# Nanobody mutations against an ABM domain-containing protein

The target is an ABM domain-containing protein from Pseudoalteromonas xiamenensis.

Target sequence: MKPYLEVITFKLKAGVSEQDFYAVHEAFRAFLDAQTGLLYRTLAKHPENETFIDIIYWQSKADIAKVEENFYADARCKALMDIVDSESVVMSQNEIIAQSCNS

Starting nanobody, numbered sequentially: QVQLVESGGGLVQPGGSLRLSCAASGFTNNFDNMGWFRQDPGKEREFVAALSLLFGSTAYADSVKGRFTISRDNAKNTLYLQMNNPKPEDTAVYYCARWAFSSLTTPDEDYAYWGQGTQVTVSS

Folding the sequences together gives this model.
Amino acid sequence: MKPYLEVITFKLKAGVSEQDFYAVHEAFRAFLDAQTGLLYRTLAKHPENETFIDIIYWQSKADIAKVEENFYADARCKALMDIVDSESVVMSQNEIIAQSCNS
Amino acid sequence: QVQLVESGGGLVQPGGSLRLSCAASGFTNNFDNMGWFRQDPGKEREFVAALSLLFGSTAYADSVKGRFTISRDNAKNTLYLQMNNPKPEDTAVYYCARWAFSSLTTPDEDYAYWGQGTQVTVSS
Repeated sequence: MKPYLEVITFKLKAGVSEQDFYAVHEAFRAFLDAQTGLLYRTLAKHPENETFIDIIYWQSKADIAKVEENFYADARCKALMDIVDSESVVMSQNEIIAQSCNS
Repeated sequence: QVQLVESGGGLVQPGGSLRLSCAASGFTNNFDNMGWFRQDPGKEREFVAALSLLFGSTAYADSVKGRFTISRDNAKNTLYLQMNNPKPEDTAVYYCARWAFSSLTTPDEDYAYWGQGTQVTVSS
């Protein structure tokens, strides 16, 4: 199986505070932590332009497809989608060809 | 007002091709699913194909896999169904649908938007 890198960028809907986002995100994190094949995740925010970057390492592309199915059925995912600007979302799924780790 | 308008239906010969179009207007949330269903008179609607606006993923009924392709043109807000190598059993009224964040293949019909339908007839 080839590991995959999922990269999502997004902005919040107008009027949604970062405090409100962090509350919704804690529930969404619990959803993700339960998904089979999640290897590592980094959520970051651009310091100047209100863009969030979610970077997720998956064990396989099939694991991503399963998460997409589960995403549609979960109220925590719906709550996240309710506060995200749908026109701002950019998503890609990429084969990982090399990684480095200092440990 | 939200609206879905199908076009492109008609008579096609087996082995030919036909492309259905569905123009969407008035929708502002791009996390919906869109798709095509079909129905013979007196029967239940049958799932044909769907596309997730969020993920870009697609699903197809087994009976149409490899022959039909669902796609969209975001610039024109239009959903397509390319029907290659149609068979007589593909004859039906084809409906465009858009439904909220739920199963890609089984919308809650009470909370989905449906077009008027377009007739496709595959000659025998």

All structures and binding effects reported here are computed predictions, not measurements.

## F31I

If you tried F31I in the binder, what outcome for binding would you anticipate?

Prediction: A decline. This CDR1 mutation replaces an aromatic ring with a branched aliphatic side chain. Neither the mutant nor its parent, the starting design, docks convincingly, so contacts cannot explain the difference.

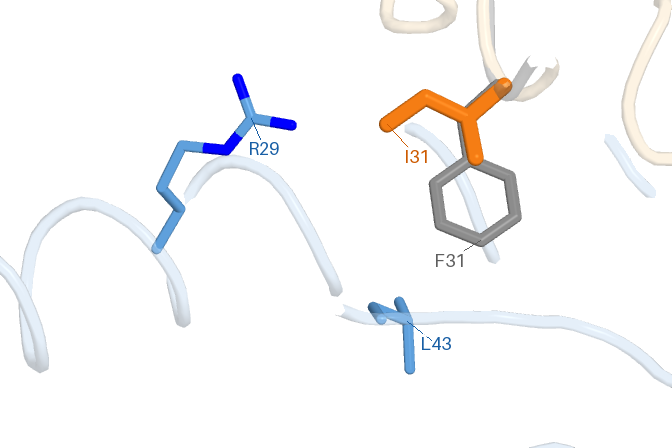
F31I near target R29 and L43, with the old binder overlaid on the new pose (old side chain gray, new orange, target residues blue). Throughout, dashed lines are the polar contacts of just the one model drawn; the discussion ignores those that don't recur across predictions.

## F31D

What's the verdict on F31D?

Prediction: Unfavourable, with weaker binding. Aspartate puts a negative charge at the same hydrophobic position. Placement on the target is again too uncertain to suggest a cause.

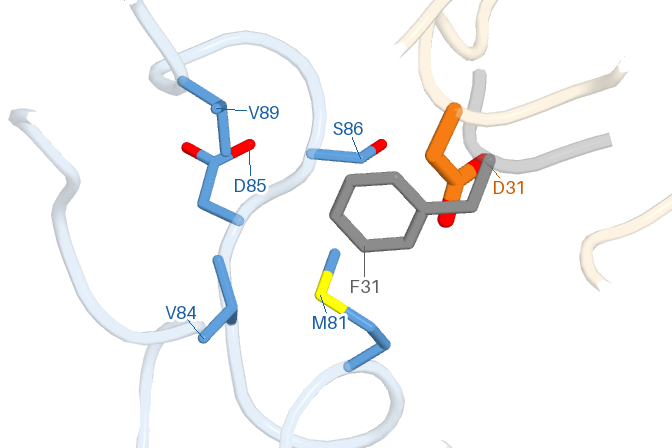
F31D with target M81, S86 and V89.

## F101V

What consequence does F101V have for target engagement?

Prediction: Probably weaker engagement. Valine offers less hydrophobic surface in CDR3, but without a reliable pose, no particular lost contact can be blamed. The starting design remains the parent.

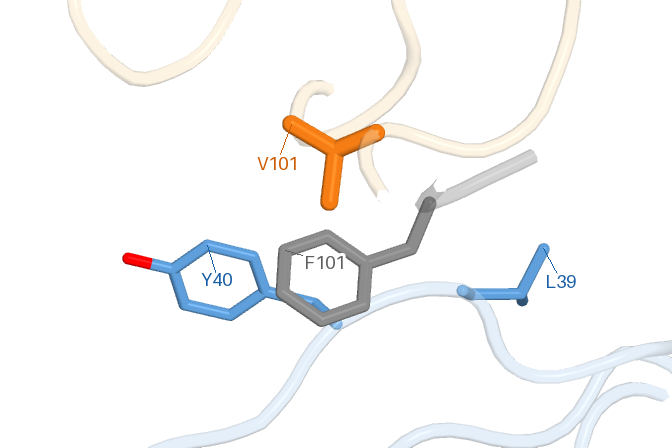
F101V near target L39 and Y40, with the old binder overlaid on the new pose.

## N29S/F31I/A112V

Does N29S/F31I/A112V weaken or strengthen the binder's grip?

Prediction: Strengthens it greatly. A well-defined complex appears where there was none. In CDR1, S29 hydrogen-bonds to target S86, while I31 nestles against target M81, S86 and V89, a largely hydrophobic patch suited to isoleucine. V112 in CDR3 makes no lasting contact.

F31I alone was unfavourable, so its effect seems to depend on its companions, though this mutant cannot apportion credit. All three mutations are carried forward.

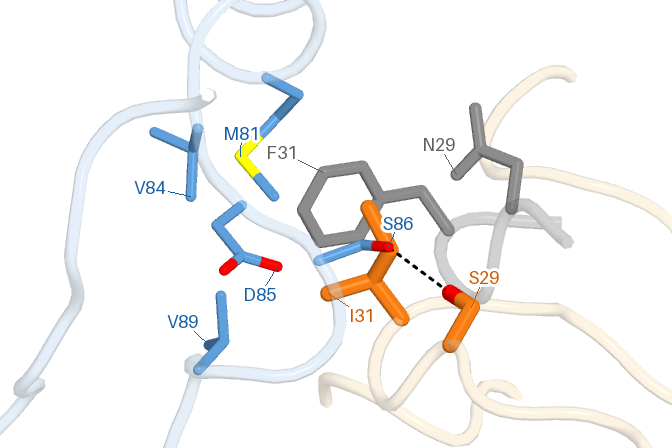
F31I and N29S with target M81, S86 and V89.

## N33V

Is N33V affinity-enhancing, affinity-reducing or neutral?

Prediction: Affinity-enhancing. In CDR1, N33 both hydrogen-bonds to and rests against target Y72. Valine gives up the bond but keeps the packing, suggesting that a nonpolar neighbour suits this helix's aromatic ring better than an amide does. The mutant becomes the parent.

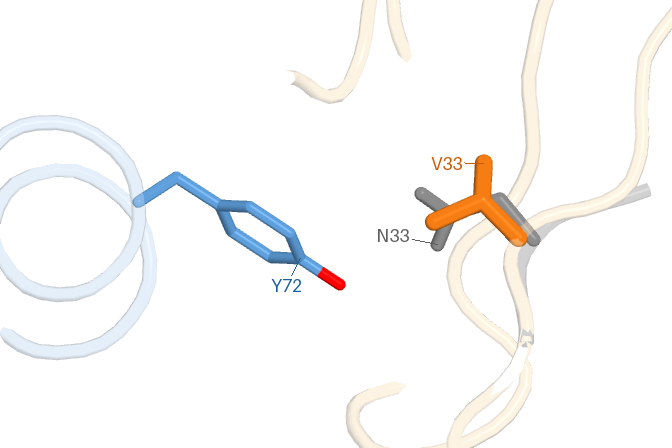
N33V with target Y72.

## L54T

Does L54T cost us anything in binding?

Prediction: Yes, a great deal. L54 in CDR2 only grazes target M81, V89 and M91, yet with threonine the binder has no reliable placement. A shorter, more polar side chain may cover these hydrophobic residues poorly. Leucine stays.

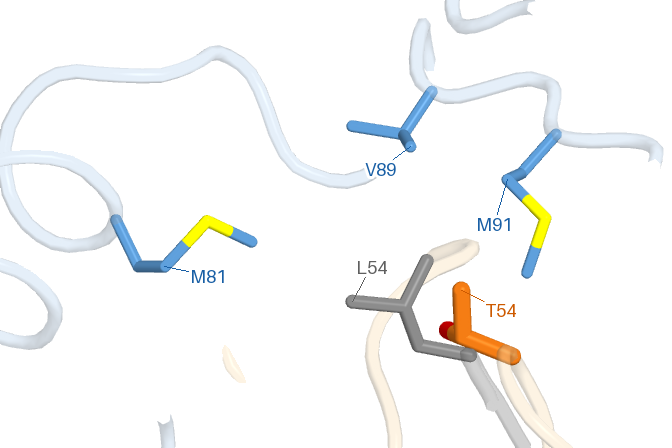
L54T, overlaid on the parent's pose, with target M81, V89 and M91.

## S29N

What would you expect from S29N?

Prediction: A steep decline. Restoring asparagine replaces the serine that hydrogen-bonds to target S86, and the pose becomes uncertain. Asparagine can form hydrogen bonds too, so its greater size or different geometry may be the problem. This reversion singles out S29 as important, and it is retained.

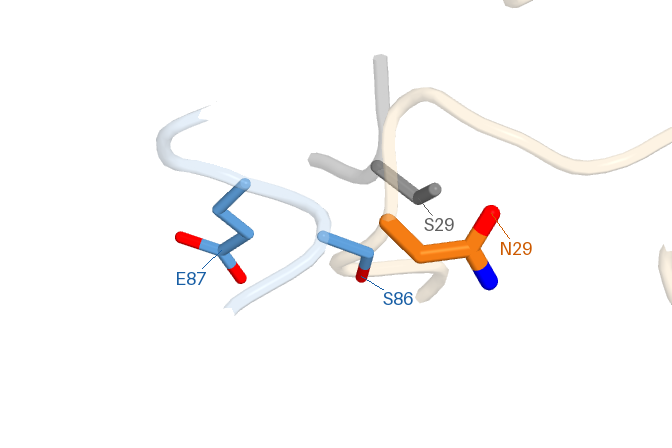
S29N with target S86 and E87.

## I31F

How does I31F fare?

Prediction: Very unfavourably, with much weaker binding. The parent's I31 lies against target M81, S86 and V89, whereas the phenylalanine mutant finds no convincing fit. Both residues are hydrophobic, so shape probably matters. This parent needs both S29 and I31, consistent with F31I failing to help while N29 was present.

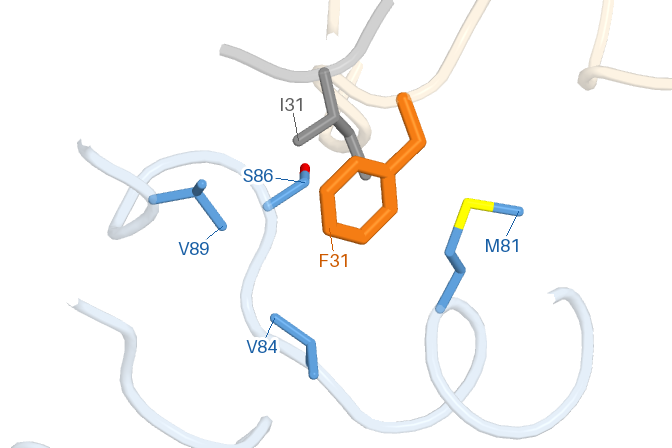
I31F with target M81, S86 and V89.

## S52G

Predict the consequence of S52G for target engagement.

Prediction: Probably stronger engagement. S52 in CDR2 hydrogen-bonds to and packs against target Y72, which glycine merely brushes. Meanwhile, binder F101 gains contact with target K78. Removing the side chain may let the loops settle more closely around the target. As with N33V, a hydrogen bond to Y72 proves dispensable, and G52 joins the parent.

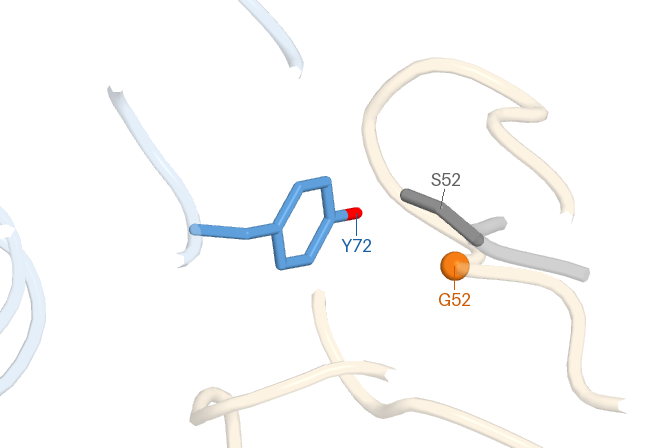
S52G with target Y72.

## L54F

Would L54F loosen or tighten the grip?

Prediction: Loosen it severely. L54 now lightly touches target F71, Y72, M81, V89 and M91. An aromatic ring might seem suited to such company, but the mutant no longer docks reliably. Together with L54T, this suggests a site needing both hydrophobicity and a shape like leucine's, so the parent stands.

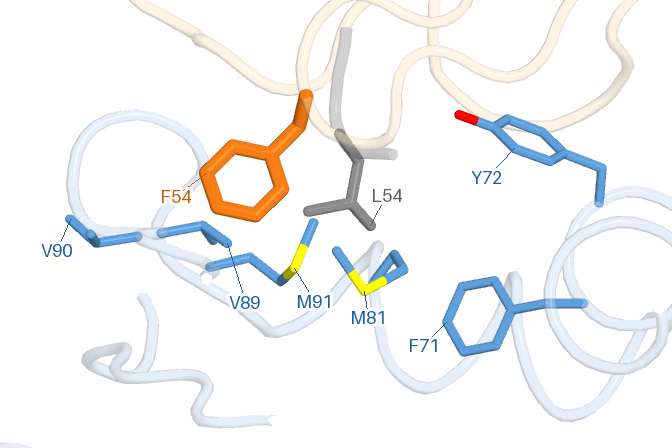
L54F, overlaid on the parent's pose, with target F71, Y72, M81, V89 and M91.

## S29E/I31V/S102T

Classify S29E/I31V/S102T as affinity-enhancing, affinity-reducing or neutral.

Prediction: Strongly affinity-reducing. In the parent, S29 now just skims target S86, I31 sits against target M81, S86 and V89, and S102 in CDR3 grazes target Y72 and K78. The mutant has no dependable pose. Glutamate adds bulk and charge near acidic target E87, valine shortens a packing side chain, and threonine adds a branch. Any could contribute, and none is kept.

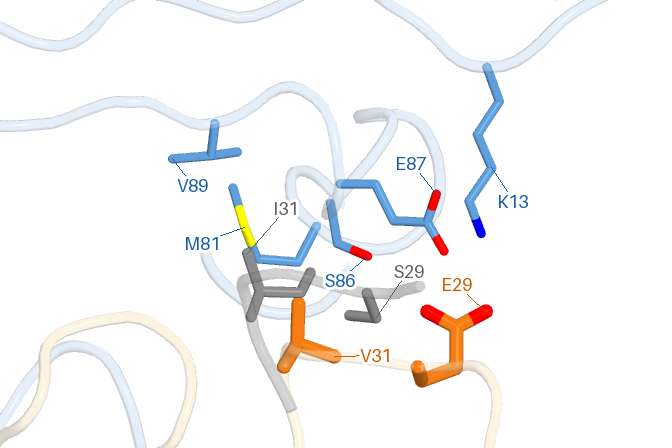
I31V and S29E with target M81, S86, E87 and V89.

## S57K

Is there a binding cost to S57K?

Prediction: Yes, binding weakens. S57 in CDR2 makes only glancing contact with target E68 and Y72. Lysine reaches further, hydrogen-bonding to the backbone of target A65 and lying along E68, E69 and Y72. Binder S102 also gains packing against target K78, and binder D108 forms a salt bridge with it, while binder T28 loses its hydrogen bond to target E87.

These contacts do not readily explain the decline, a reminder that a busier interface need not be a better one. Serine stays.

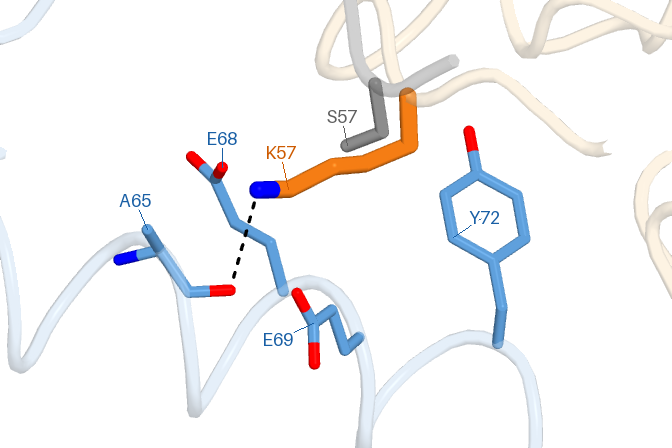
S57K with target A65, E68, E69 and Y72.

## S29I

If you tried S29I, what would you anticipate?

Prediction: A large decline. Although S29 makes only faint contact with target S86, isoleucine here leaves the pose unresolved. Polar asparagine and nonpolar isoleucine both fare badly, hinting that this CDR1 position needs a small residue. The parent is unchanged.

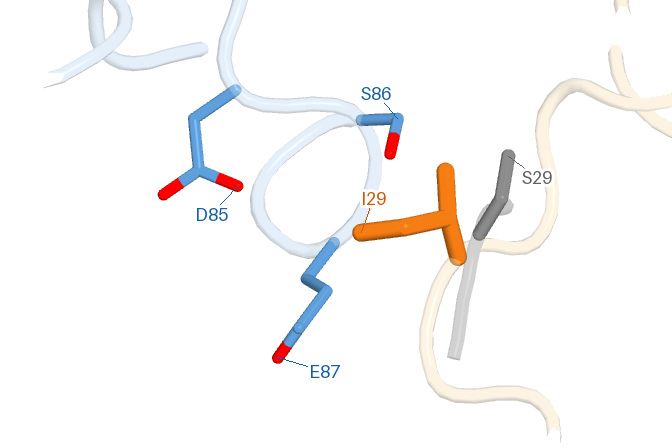
S29I, overlaid on the parent's pose, with target D85, S86 and E87.

## S29Y/N30K/F55M

What's the verdict on S29Y/N30K/F55M?

Prediction: Highly unfavourable, with far weaker binding. Besides enlarging S29 beside target S86, this mutant alters two well-connected residues. N30 in CDR1 pairs backbone to backbone with target S86, hydrogen-bonds to the backbones of E87 and V89, and rests on E87. F55 in CDR2 lies against target E68, F71, Y72 and M91.

Lysine cannot reproduce asparagine's amide bonding, and methionine lacks a flat ring. No credible pose remains, but the blame cannot be divided, and all three mutations are dropped.

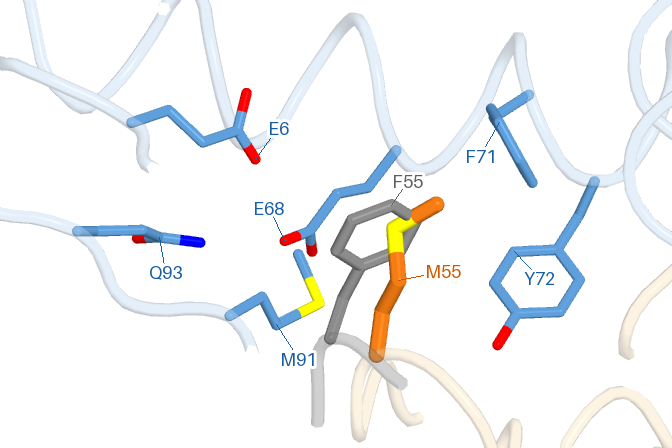
F55M with target E68, F71, Y72 and M91.

## Y111D

How would Y111D affect target engagement?

Prediction: Probably stronger engagement. Neither tyrosine nor aspartate at this CDR3 position touches the target consistently, and binder T28 loses its hydrogen bond to target E87. The contacts leave the gain unexplained, though an indirect effect on loop conformation is possible. D111 is carried forward.

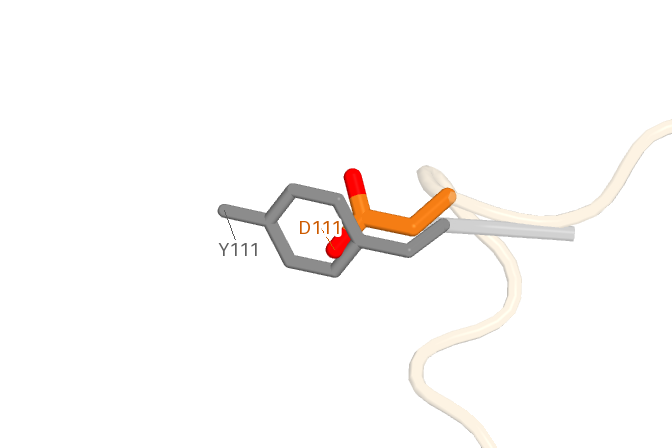
Y111D, with no target residue close enough to be drawn.

## F55D

Does F55D weaken or strengthen the grip?

Prediction: Weakens it sharply. The parent's F55 presses against target E68, F71 and Y72, and with aspartate the complex becomes poorly defined. The likely reasons are lost aromatic packing and a negative charge placed near E68. Phenylalanine is kept.

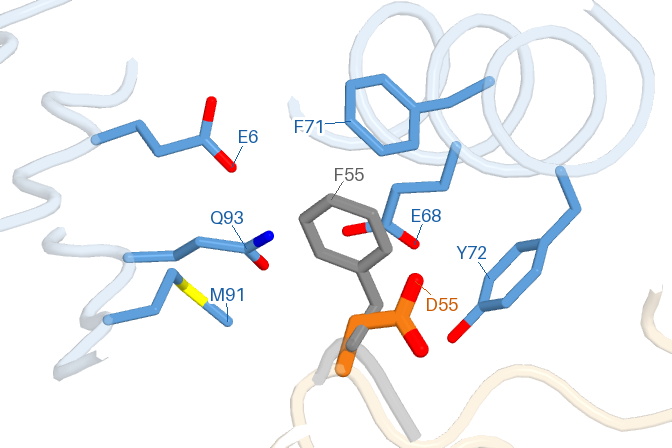
F55D, overlaid on the parent's pose, with target E68, F71, Y72 and M91.

## What this target wants from a binder

The best design carries N29S/F31I/N33V/S52G/Y111D/A112V. It has a confidently modelled interface and is predicted to bind far better than the start.

Final sequence: QVQLVESGGGLVQPGGSLRLSCAASGFTSNIDVMGWFRQDPGKEREFVAALGLLFGSTAYADSVKGRFTISRDNAKNTLYLQMNNPKPEDTAVYYCARWAFSSLTTPDEDDVYWGQGTQVTVSS

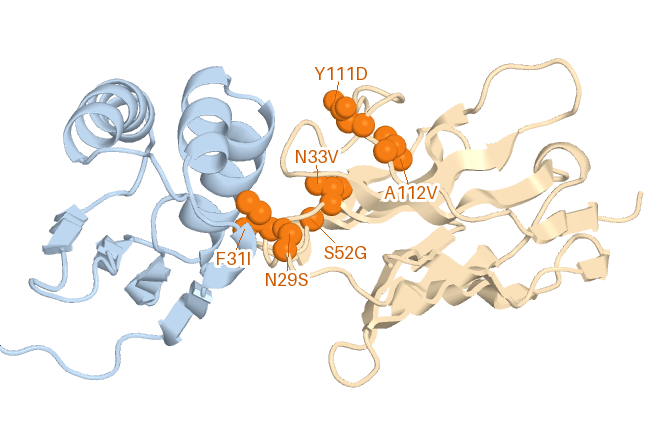
The final complex, with the target pale blue, the binder pale orange and side chains that differ from the start as orange spheres.

The predictions favour hydrophobic coverage of the target's helical surface around F71, Y72 and M81. Binder V33, F55, S57, F101 and L104 all meet target Y72. The rings of F55 and F101 also contact target F71, with F101 extending to K78 and M81 and S102 lying against K78. Around Y72, nonpolar V33 and minimal G52 are preferred to the hydrogen-bonding residues they replace.

In CDR1, the models favour a small serine at 29 together with isoleucine at 31, which fits against target M81, S86 and V89. Binder N30 hydrogen-bonds to the adjoining target backbone, and T28 rests on target E87, although neither is tested alone. Leucine is preferred at 54 despite its light contacts. Aspartate at 111 helps for unclear reasons, and the contribution of V112 is unknown.

The predictions argue against larger residues at binder position 29, phenylalanine at 31 in this pose, threonine or phenylalanine at 54, aspartate at 55 and lysine at 57. Overall, they reward well-fitted side chains more consistently than extra polar contacts.